A tryptophan on a helix is the most distinctive residue of this site on a nucleotidyltransferase family protein from Oligoflexus. Leucines and a proline surround it, and nearby lie strands bearing aspartates and a stretch with a serine and an asparagine. The binder was a nanobody of 125 residues, numbered here sequentially along the chain rather than by an antibody scheme.

Target sequence, possibly one domain of the protein: MAIKISFDAQQLQEFCEEQKVKRLALFGSVLRDDFSPNSDIDVLVEFEEGQTPSLLWWPDMLERLSKIFGGRKVDLVTLKSLNPRLKPIVLAEAVNQYVQKR

Starting nanobody: QVQLVESGGGLVQAGGSLRLSCAASGRTSLLYPMGWFRQAPGKEREFVAAINLLDGSTYYADSVKGRFTISRDNAKNTVYLQMNSLKPEDTAVYYCAASLNWFDDNSHEALYSYWGQGTQVTVSS

Folding the sequences together gives this model.
């Protein structure tokens, strides 16, 4: 159903275009009634083929996403790096916030 | 929403042993690697060991290989570092770390999003 936070969709779109994100989705507590002011934001991303940023840029991406989501800590995972045991569960519940227009 | 708490640090003579523990609490089901870093006074924090919580694969820095063993107890959400044949150069604050992501190089501290407060290990000569 609906996500439990507000954020600037234009800033998210700009981030995704800059980082060559193919798809960005939210999952976890942000979709549920137990979401709280202290909850982390669980974010799933899929990058364009060959465009996955290096680990050196990972902290910068987390900080930028945190600012977009109201200063909350962001737990960022990719489909490639996600624990495969959890992948079907995450994919079933995730709600797209950005999908690349192609 | 993950907390990591280290324990088991202390003072030990060279050649001795210690076992560190790291208990994870909160939302632990997404954790993928867990590991240990250490920081000696005046030095950068350095990788010690990591374990893949899914398949149990282990990885060690060259300086500890053969002396340290990382292991897990998934039922307790706890990771252990067995440190044998300790040397004065092993003296450091040891930090437990965890991540949601598995990459080719899991020894880089930038990968890890969750950190404990550290436990002091002191090895006397």
């Amino acid at each position: 159903m609906a996500i439990k936070i507000s954020f600037d969709a234009q800033q998210l779109q700009e981030f995704c275009e800059e980082q060559k994100v193919k798809r960005l989705a939210l999952f976890g507590s942000v979709l549920r009634d137990d979401f709280s002011p202290n909850s982390d934001i669980d974010v799933l991303v899929e990058f364009e083929e060959g465009q996955t940023p290096s680990l050196l840029w990972w902290p910068d991406m987390l900080e930028r996403l945190s600012k977009i989501f109201g200063g909350r800590k962001v737990d960022l995972v990719t489909l490639k790096s996600l624990n495969p045991r959890l992948k079907p569960i995450v994919l079933a519940e995730a709600v797209n916030q950005y999908v690349q227009k192609r | 929403q993950v907390q990591l708490v280290e324990s088991g640090g202390g003072l030990v003579q060279a050649g001795g042993s210690l076992r560190l523990s790291c208990a994870a609490s909160g939302r632990t089901s997404l954790l993928y690697p867990m590991g240990w870093f250490r920081q000696a006074p005046g030095k950068e924090r350095e990788f010690v060991a990591a374990i893949n919580l899914l398949d149990g694969s282990t990885y060690y820095a060259d300086s500890v290989k053969g002396r340290f063993t990382i292991s897990r107890d998934n039922a307790k959400n706890t990771v252990y570092l067995q440190m044998n044949s300790l040397k004065p150069e092993d003296t450091a604050v040891y930090y437990c770390a965890a991540s949601l992501n598995w990459f080719d190089d899991n020894s880089h501290e930038a990968l890890y999003s969750y950190w404990g407060q550290g436990t002091q290990v002191t090895v006397s000569s």

All structures and outcomes were computed, with each effect judged by comparing predicted interfaces, and nothing was measured. Each candidate was built from, and compared with, the best design up to that point, called the reference. Edits always refer to the nanobody.

## Candidate 1: L100Q

L100, in CDR3, lay against the target's strand residues D75 and V77. Replacing it with glutamine was predicted to impair binding severely. The model could not place the nanobody reliably, so no new contacts could be read. A polar amide was probably a poor substitute for leucine beside the nonpolar V77.

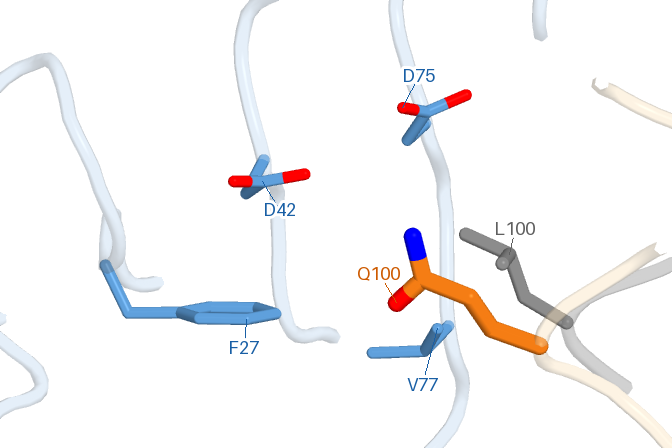
L100Q beside the target's F27, D42, D75 and V77, with the old side chain in gray, the new one in orange and target residues in blue. The close-ups each come from a single predicted structure, whose polar contacts are dashed; only those that persist from model to model count as bonds in the text.

## Candidate 2: D105Y, H108G, A110K

In CDR3, D105 grazed the target's L55, H108 grazed L55 and L56, and A110 rested on P59. Together these edits were predicted to impair binding, and the pose became uncertain. Lysine may have been unwelcome on a nonpolar helix face, or glycine may have loosened the loop, but the effects could not be separated.

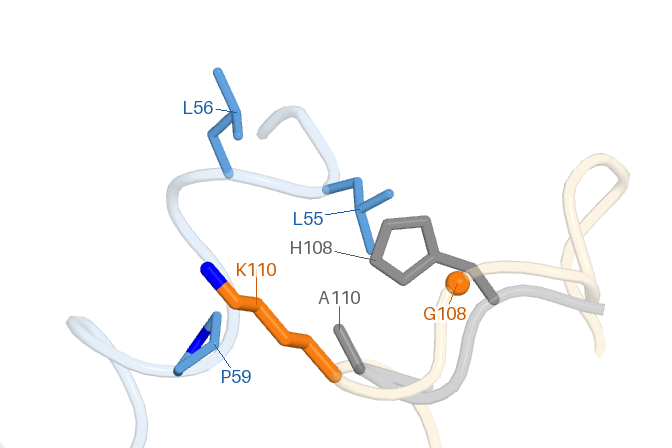
A110K and H108G near the target's L55, L56 and P59.

## Candidate 3: S29R

S29, in CDR1, made only faint contact with the target's N83 and L86. Predicted binding was essentially unchanged with arginine there. The new residue merely brushed N83, apparently finding no partner for its charge. A backbone hydrogen bond from the nanobody's Q1 to the target's D40 disappeared at no evident cost.

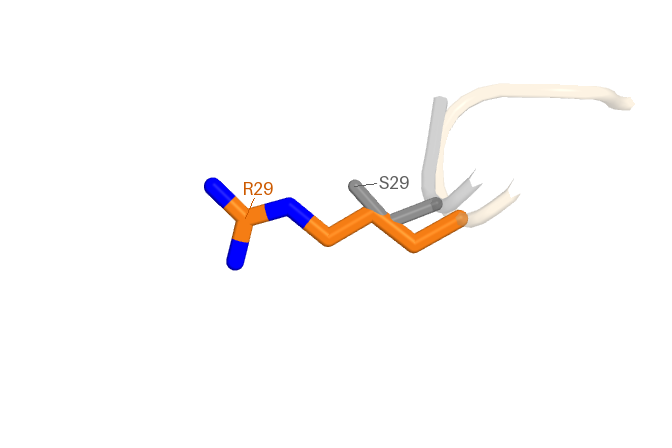
S29R, with no target residue close enough to be drawn.

## Candidate 4: R27Y, L54H, F103W

R27 in CDR1 formed a salt bridge with the target's D42, L54 in CDR2 leaned on P84 and R85, and F103 in CDR3 nestled against L55, W58 and S81. The combination was predicted to impair binding and gave no dependable pose. Lost charge, added polarity or a crowded ring could each have contributed.

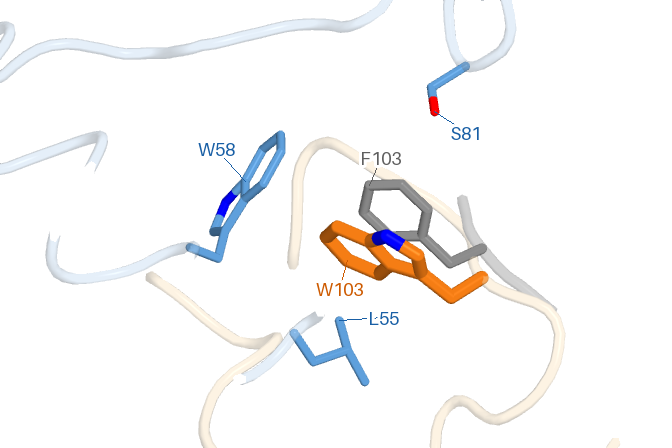
F103W among the target's L55, W58 and S81.

## Candidate 5: N101I

N101, in CDR3, hydrogen-bonded to the target's S81 and to the backbone of L76, while lying against V77 and S81. Isoleucine left predicted binding about where it was. It touched the target's W58, V77 and S81, while the nanobody's L100 lost contact with V77 and Q1 lost its bond to D40. Nonpolar contact seemed to compensate for the missing hydrogen bonds.

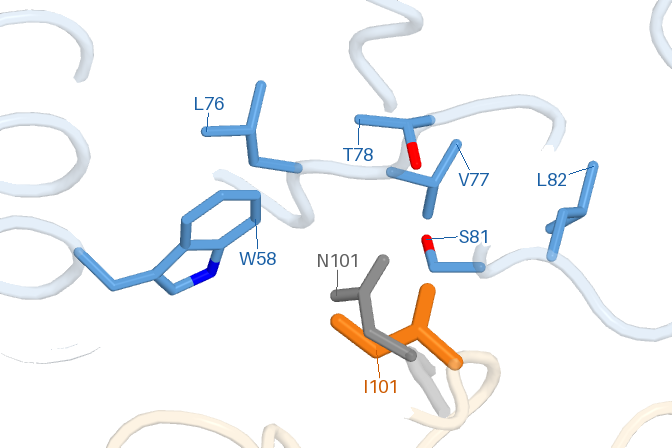
N101I with the target's W58, L76, V77, T78, S81 and L82.

## Candidate 6: W102P

W102, in CDR3, met the target through a hydrogen bond between its backbone and that of S81. Proline was predicted to impair binding, and no trustworthy pose emerged. Because proline lacks a backbone NH and restricts the chain's shape, it plausibly disrupted this pairing.

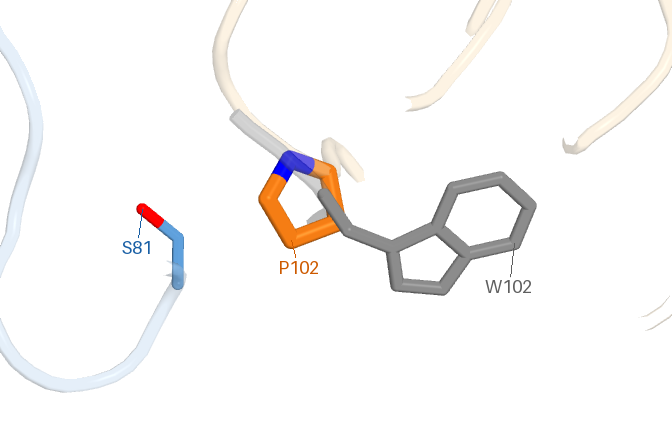
W102P next to the target's S81.

## Candidate 7: L100Y, N101Y, A110Y

These edits put tyrosines where L100 had touched the target's D75 and V77, N101 had bonded to L76 and S81, and A110 had met P59. The trio was predicted to improve binding and became the reference.

The pose shifted. Y100 paired its backbone with that of the target's N83 and lay against L86. Y101 hydrogen-bonded to D42 and covered D75, V77, S81 and L82. Y110 spread over W58, P59 and L62 and bonded to the backbone of L55.

Elsewhere, the nanobody's L30 gained a backbone bond to N83 and contact with R85, and S113 bonded to D75. The nanobody lost Q1's bond to D40, R27's salt bridge with D42 and L54's contact with R85. Broader coverage by aromatic rings probably outweighed these losses, though no single tyrosine could be credited.

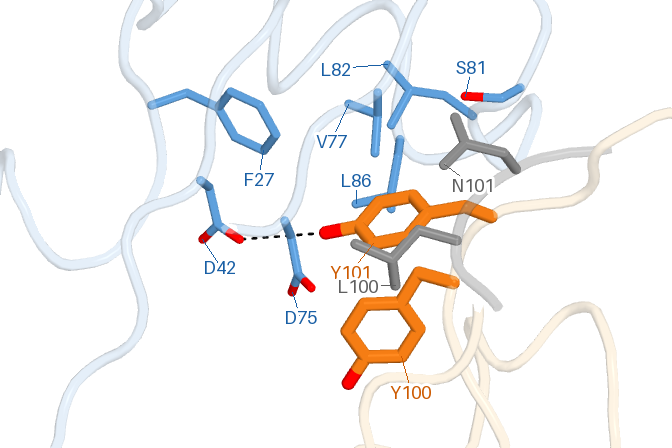
N101Y and L100Y amid the target's F27, D42, D75, V77, S81, L82 and L86.

## Candidate 8: S29A, L54V, Y100P

In the new reference, S29 skimmed the target's R85, L54 touched N83 and P84, and Y100 contacted L86 while pairing its backbone with N83. The model predicted that these edits would greatly impair binding, and it found no convincing placement. Proline at 100 was a plausible cause, since it removed the ring and constrained a bonded backbone, but it was not tested alone.

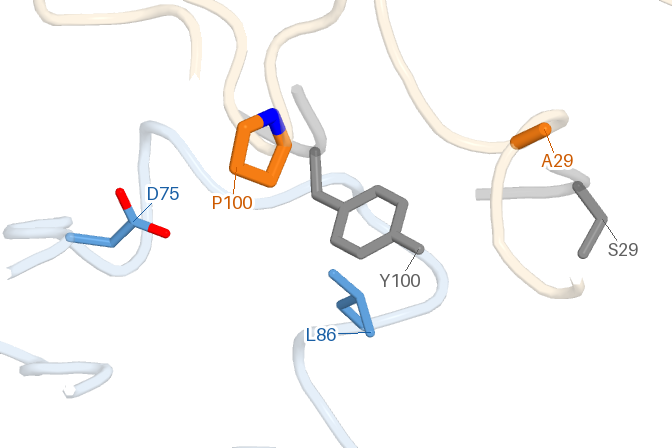
Y100P and S29A laid onto the reference's pose, with the target's D75 and L86.

## Candidate 9: S113R

S113, in CDR3, hydrogen-bonded to the target's D75. Arginine made little difference to predicted binding, and the reference stayed. R113 did form salt bridges with the target's D40, D42 and D75. Such pairs may gain little at a surface, where charges must shed water and a long side chain must give up its mobility.

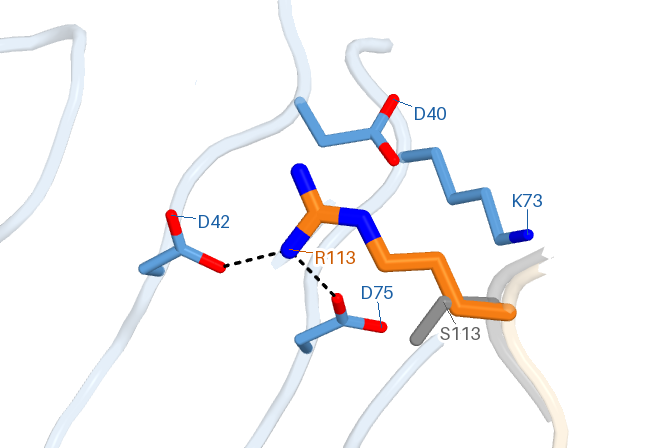
S113R facing the target's D40, D42, K73 and D75.

## Candidate 10: S29G

S29 still only skimmed the target's R85. With glycine, binding was predicted to stay much the same, although the backbone of G29 now bonded to R85. Since arginine had also been neutral, the side chain here seemed to contribute little.

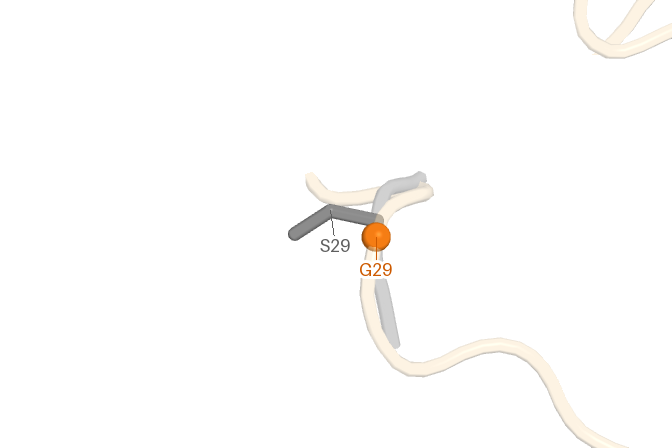
S29G, with no target residue near enough to appear.

## Candidate 11: Y100R, Y101N, Y110A

Y100 touched the target's N83 and L86, Y101 reached D42 and covered the surface around V77, and Y110 lay across the W58 helix. The edits put arginine at 100 and restored the starting residues at 101 and 110. This was predicted to impair binding.

R100 kept the backbone bond to N83 and formed salt bridges with D42 and D75. N101 resumed its original contacts, and A110 reached only P59. In CDR1, L31 gained a backbone bond to N83 while L30 left R85. The added charge pairs apparently could not replace the lost aromatic surface.

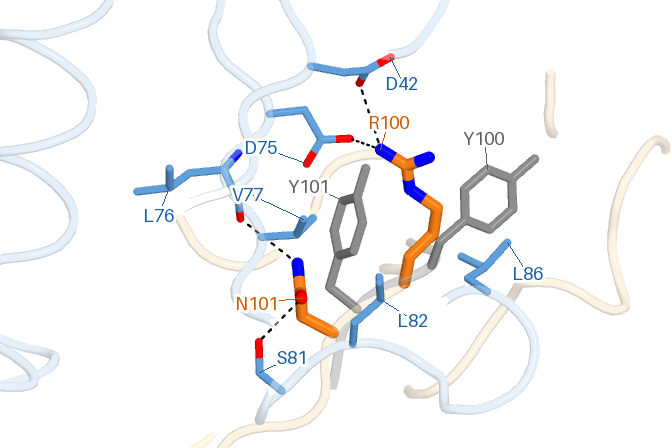
Y101N and Y100R with the target's D42, D75, L76, V77, S81, L82 and L86.

## Candidate 12: Y100R, Y101N, W102P

The same edits at 100 and 101 were now joined by proline in place of W102, whose backbone paired with the target's S81. Y110 stayed. A large impairment of binding was predicted, and the pose was unresolved. This fitted the earlier result for W102P, with the loss of the tyrosines possibly adding to the damage.

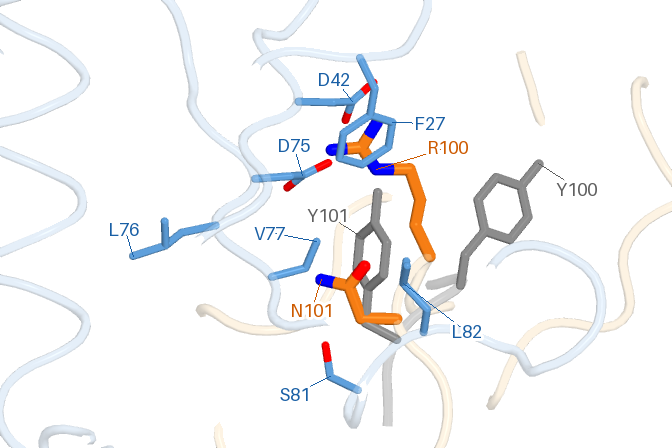
Y101N and Y100R laid onto the reference's pose, near the target's F27, D42, D75, L76, V77, S81 and L82.

## Candidate 13: W102S

For all its bulk, W102 still engaged the target only through its backbone bond to S81. Serine was predicted to improve binding, and the edit was carried forward. S102 kept that bond, while the nanobody's L54 lost contact with the target's N83. The contacts did not explain the gain. Perhaps an idle ring had hindered the loop, and serine, unlike proline, removed it without disturbing the backbone.

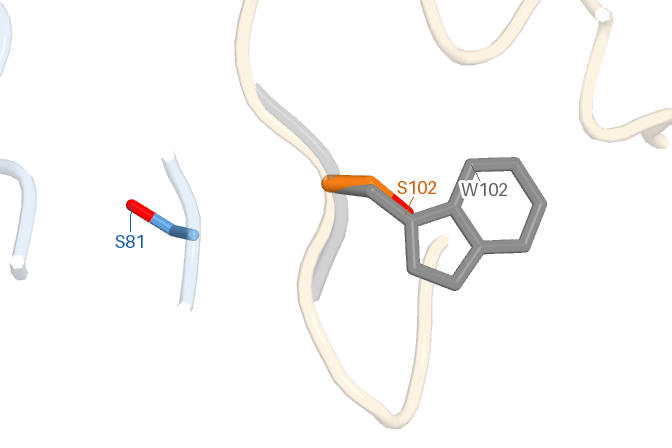
W102S beside the target's S81.

## Candidate 14: Y101A, Y110W, S113N

Y101 bonded to the target's D42 and covered D75, V77, S81 and L82. Y110 bonded to L55 and lay over W58, P59 and L62, while S113 by now only brushed K73 and D75. These edits were predicted to improve binding greatly, and all entered the reference.

A101 fitted against V77 and S81, W110 spanned L55, W58, P59 and L62, and N113 hydrogen-bonded to D75. The nanobody's Y100 reached the target's F27, and S29 and L31 gained backbone bonds to N83. L30 lost contact with R85, and L111 with L55. Alanine may have made room for the neighboring tyrosine while tryptophan covered the helix, but each edit's share remained unknown.

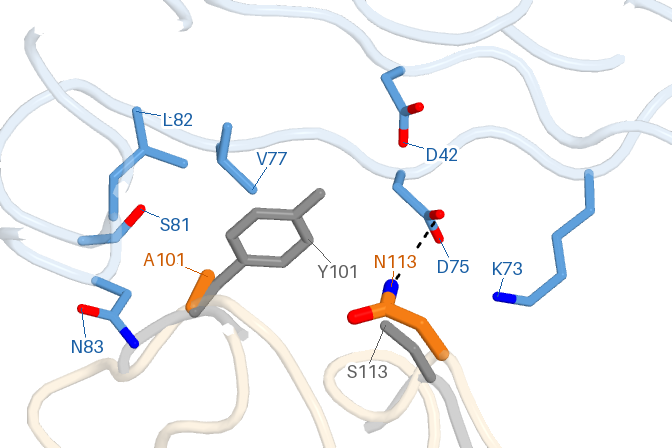
Y101A and S113N with the target's D42, K73, D75, V77, S81, L82 and N83.

## Candidate 15: L31Y

L31, in CDR1, contacted the target through a backbone bond to N83. Tyrosine here was predicted to impair binding sharply. The bond survived, but the nanobody's Y32 lost contact with the target's L82. That change hardly explained so large an effect, though the ring may have disturbed the shape of CDR1.

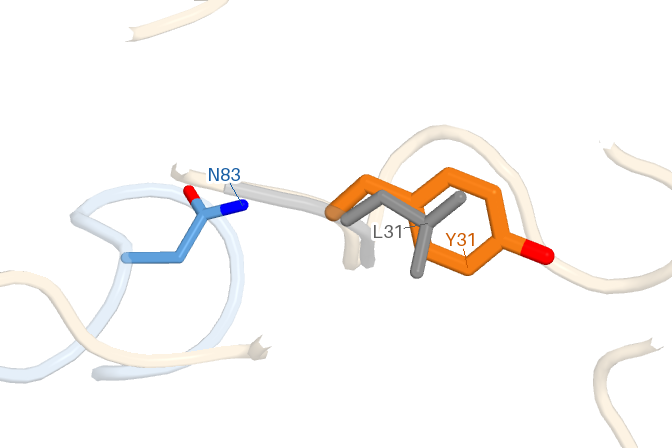
L31Y next to the target's N83.

## Candidate 16: W110F

W110 covered the target's L55, W58, P59 and L62. Phenylalanine produced no clear change in predicted binding, so tryptophan was retained. F110 kept these contacts except for L55, which the nanobody's L111 took up, and N113 settled against D75. Either ring seemed to suit this nonpolar face.

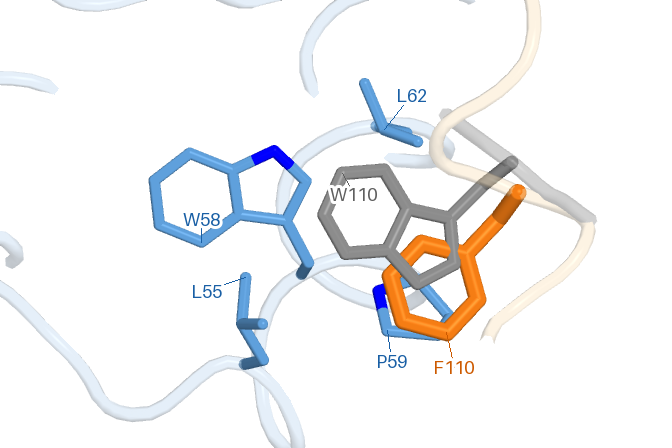
W110F against the target's L55, W58, P59 and L62.

## Candidate 17: S29A, A101P, S102Q

S29 made backbone bonds to the target's N83 and R85, A101 touched V77 and S81, and S102 paired with the backbone of S81. For this set, the prediction was strongly impaired binding, with no reliable pose. Proline may have distorted CDR3 beside its bond to S81, although the other edits could not be cleared.

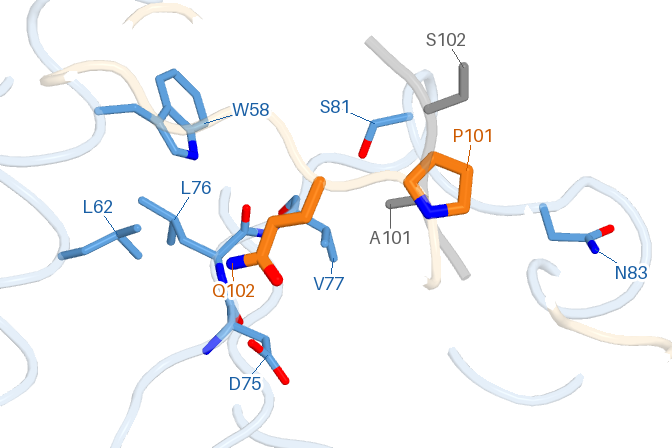
A101P and S102Q laid onto the reference's pose, with the target's W58, L62, D75, L76, V77, S81 and N83.

## Candidate 18: S29A, Y32R, S102R

S29 and S102 held the same backbone bonds, and Y32 in CDR1 lay along the target's L82, N83 and P84. The edits were predicted to impair binding heavily, leaving the placement in doubt. Losing the ring and adding positive charge near the target's R85 were plausible causes. S29A appeared only in badly impaired combinations and never alone, so its role stayed open.

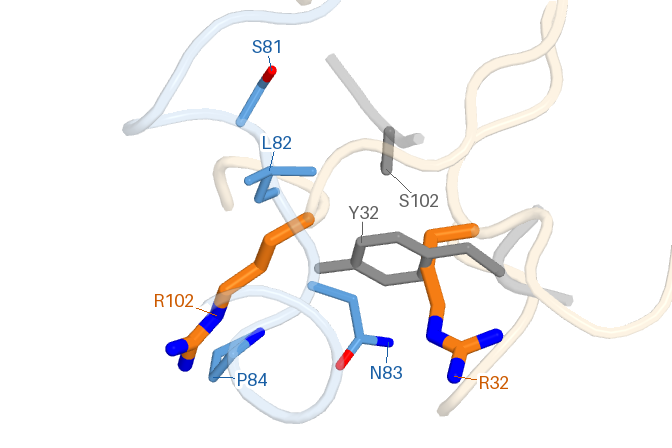
Y32R and S102R near the target's S81, L82, N83 and P84.

## The design and what the site favored

Candidate 14 was the best design overall, with a confidently modelled interface and predicted binding far better than at the start. It differed from the starting nanobody by L100Y, N101A, W102S, A110W and S113N, all in CDR3.

Final nanobody: QVQLVESGGGLVQAGGSLRLSCAASGRTSLLYPMGWFRQAPGKEREFVAAINLLDGSTYYADSVKGRFTISRDNAKNTVYLQMNSLKPEDTAVYYCAASYASFDDNSHEWLYNYWGQGTQVTVSS

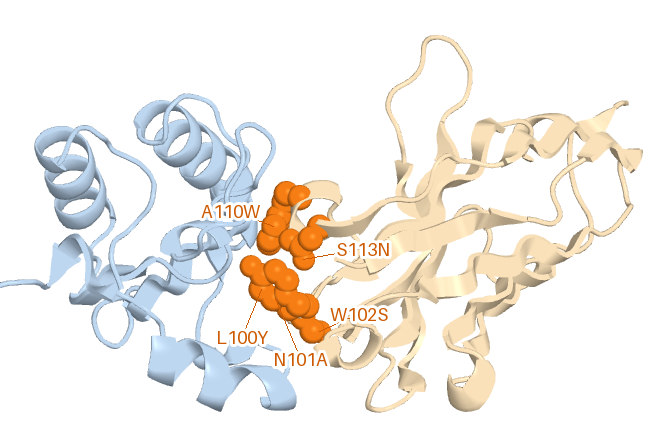
The final complex, with the target in pale blue, the nanobody in pale orange and side chains that differ from the start as orange spheres.

The predictions favored aromatic side chains on the target's nonpolar patches. Tryptophan or phenylalanine at 110 covered the W58 helix alongside F103. Y100 lay against F27, V77, L82 and L86 and bonded to D42, while Y32 and L54 met P84. The best design paired these rings with a small alanine at 101 and an asparagine at 113 that bonded to D75.

They also favored backbone bonds: from a small serine at 102 to the target's S81, and from positions 29 to 31 and 100 to N83. They argued against proline at 102 and, less conclusively, at 100 and 101, as well as glutamine at 100 and tyrosine at 31. Extra salt bridges to the target's aspartates brought no predicted gain, so nonpolar fit and an undisturbed backbone were the stronger guides.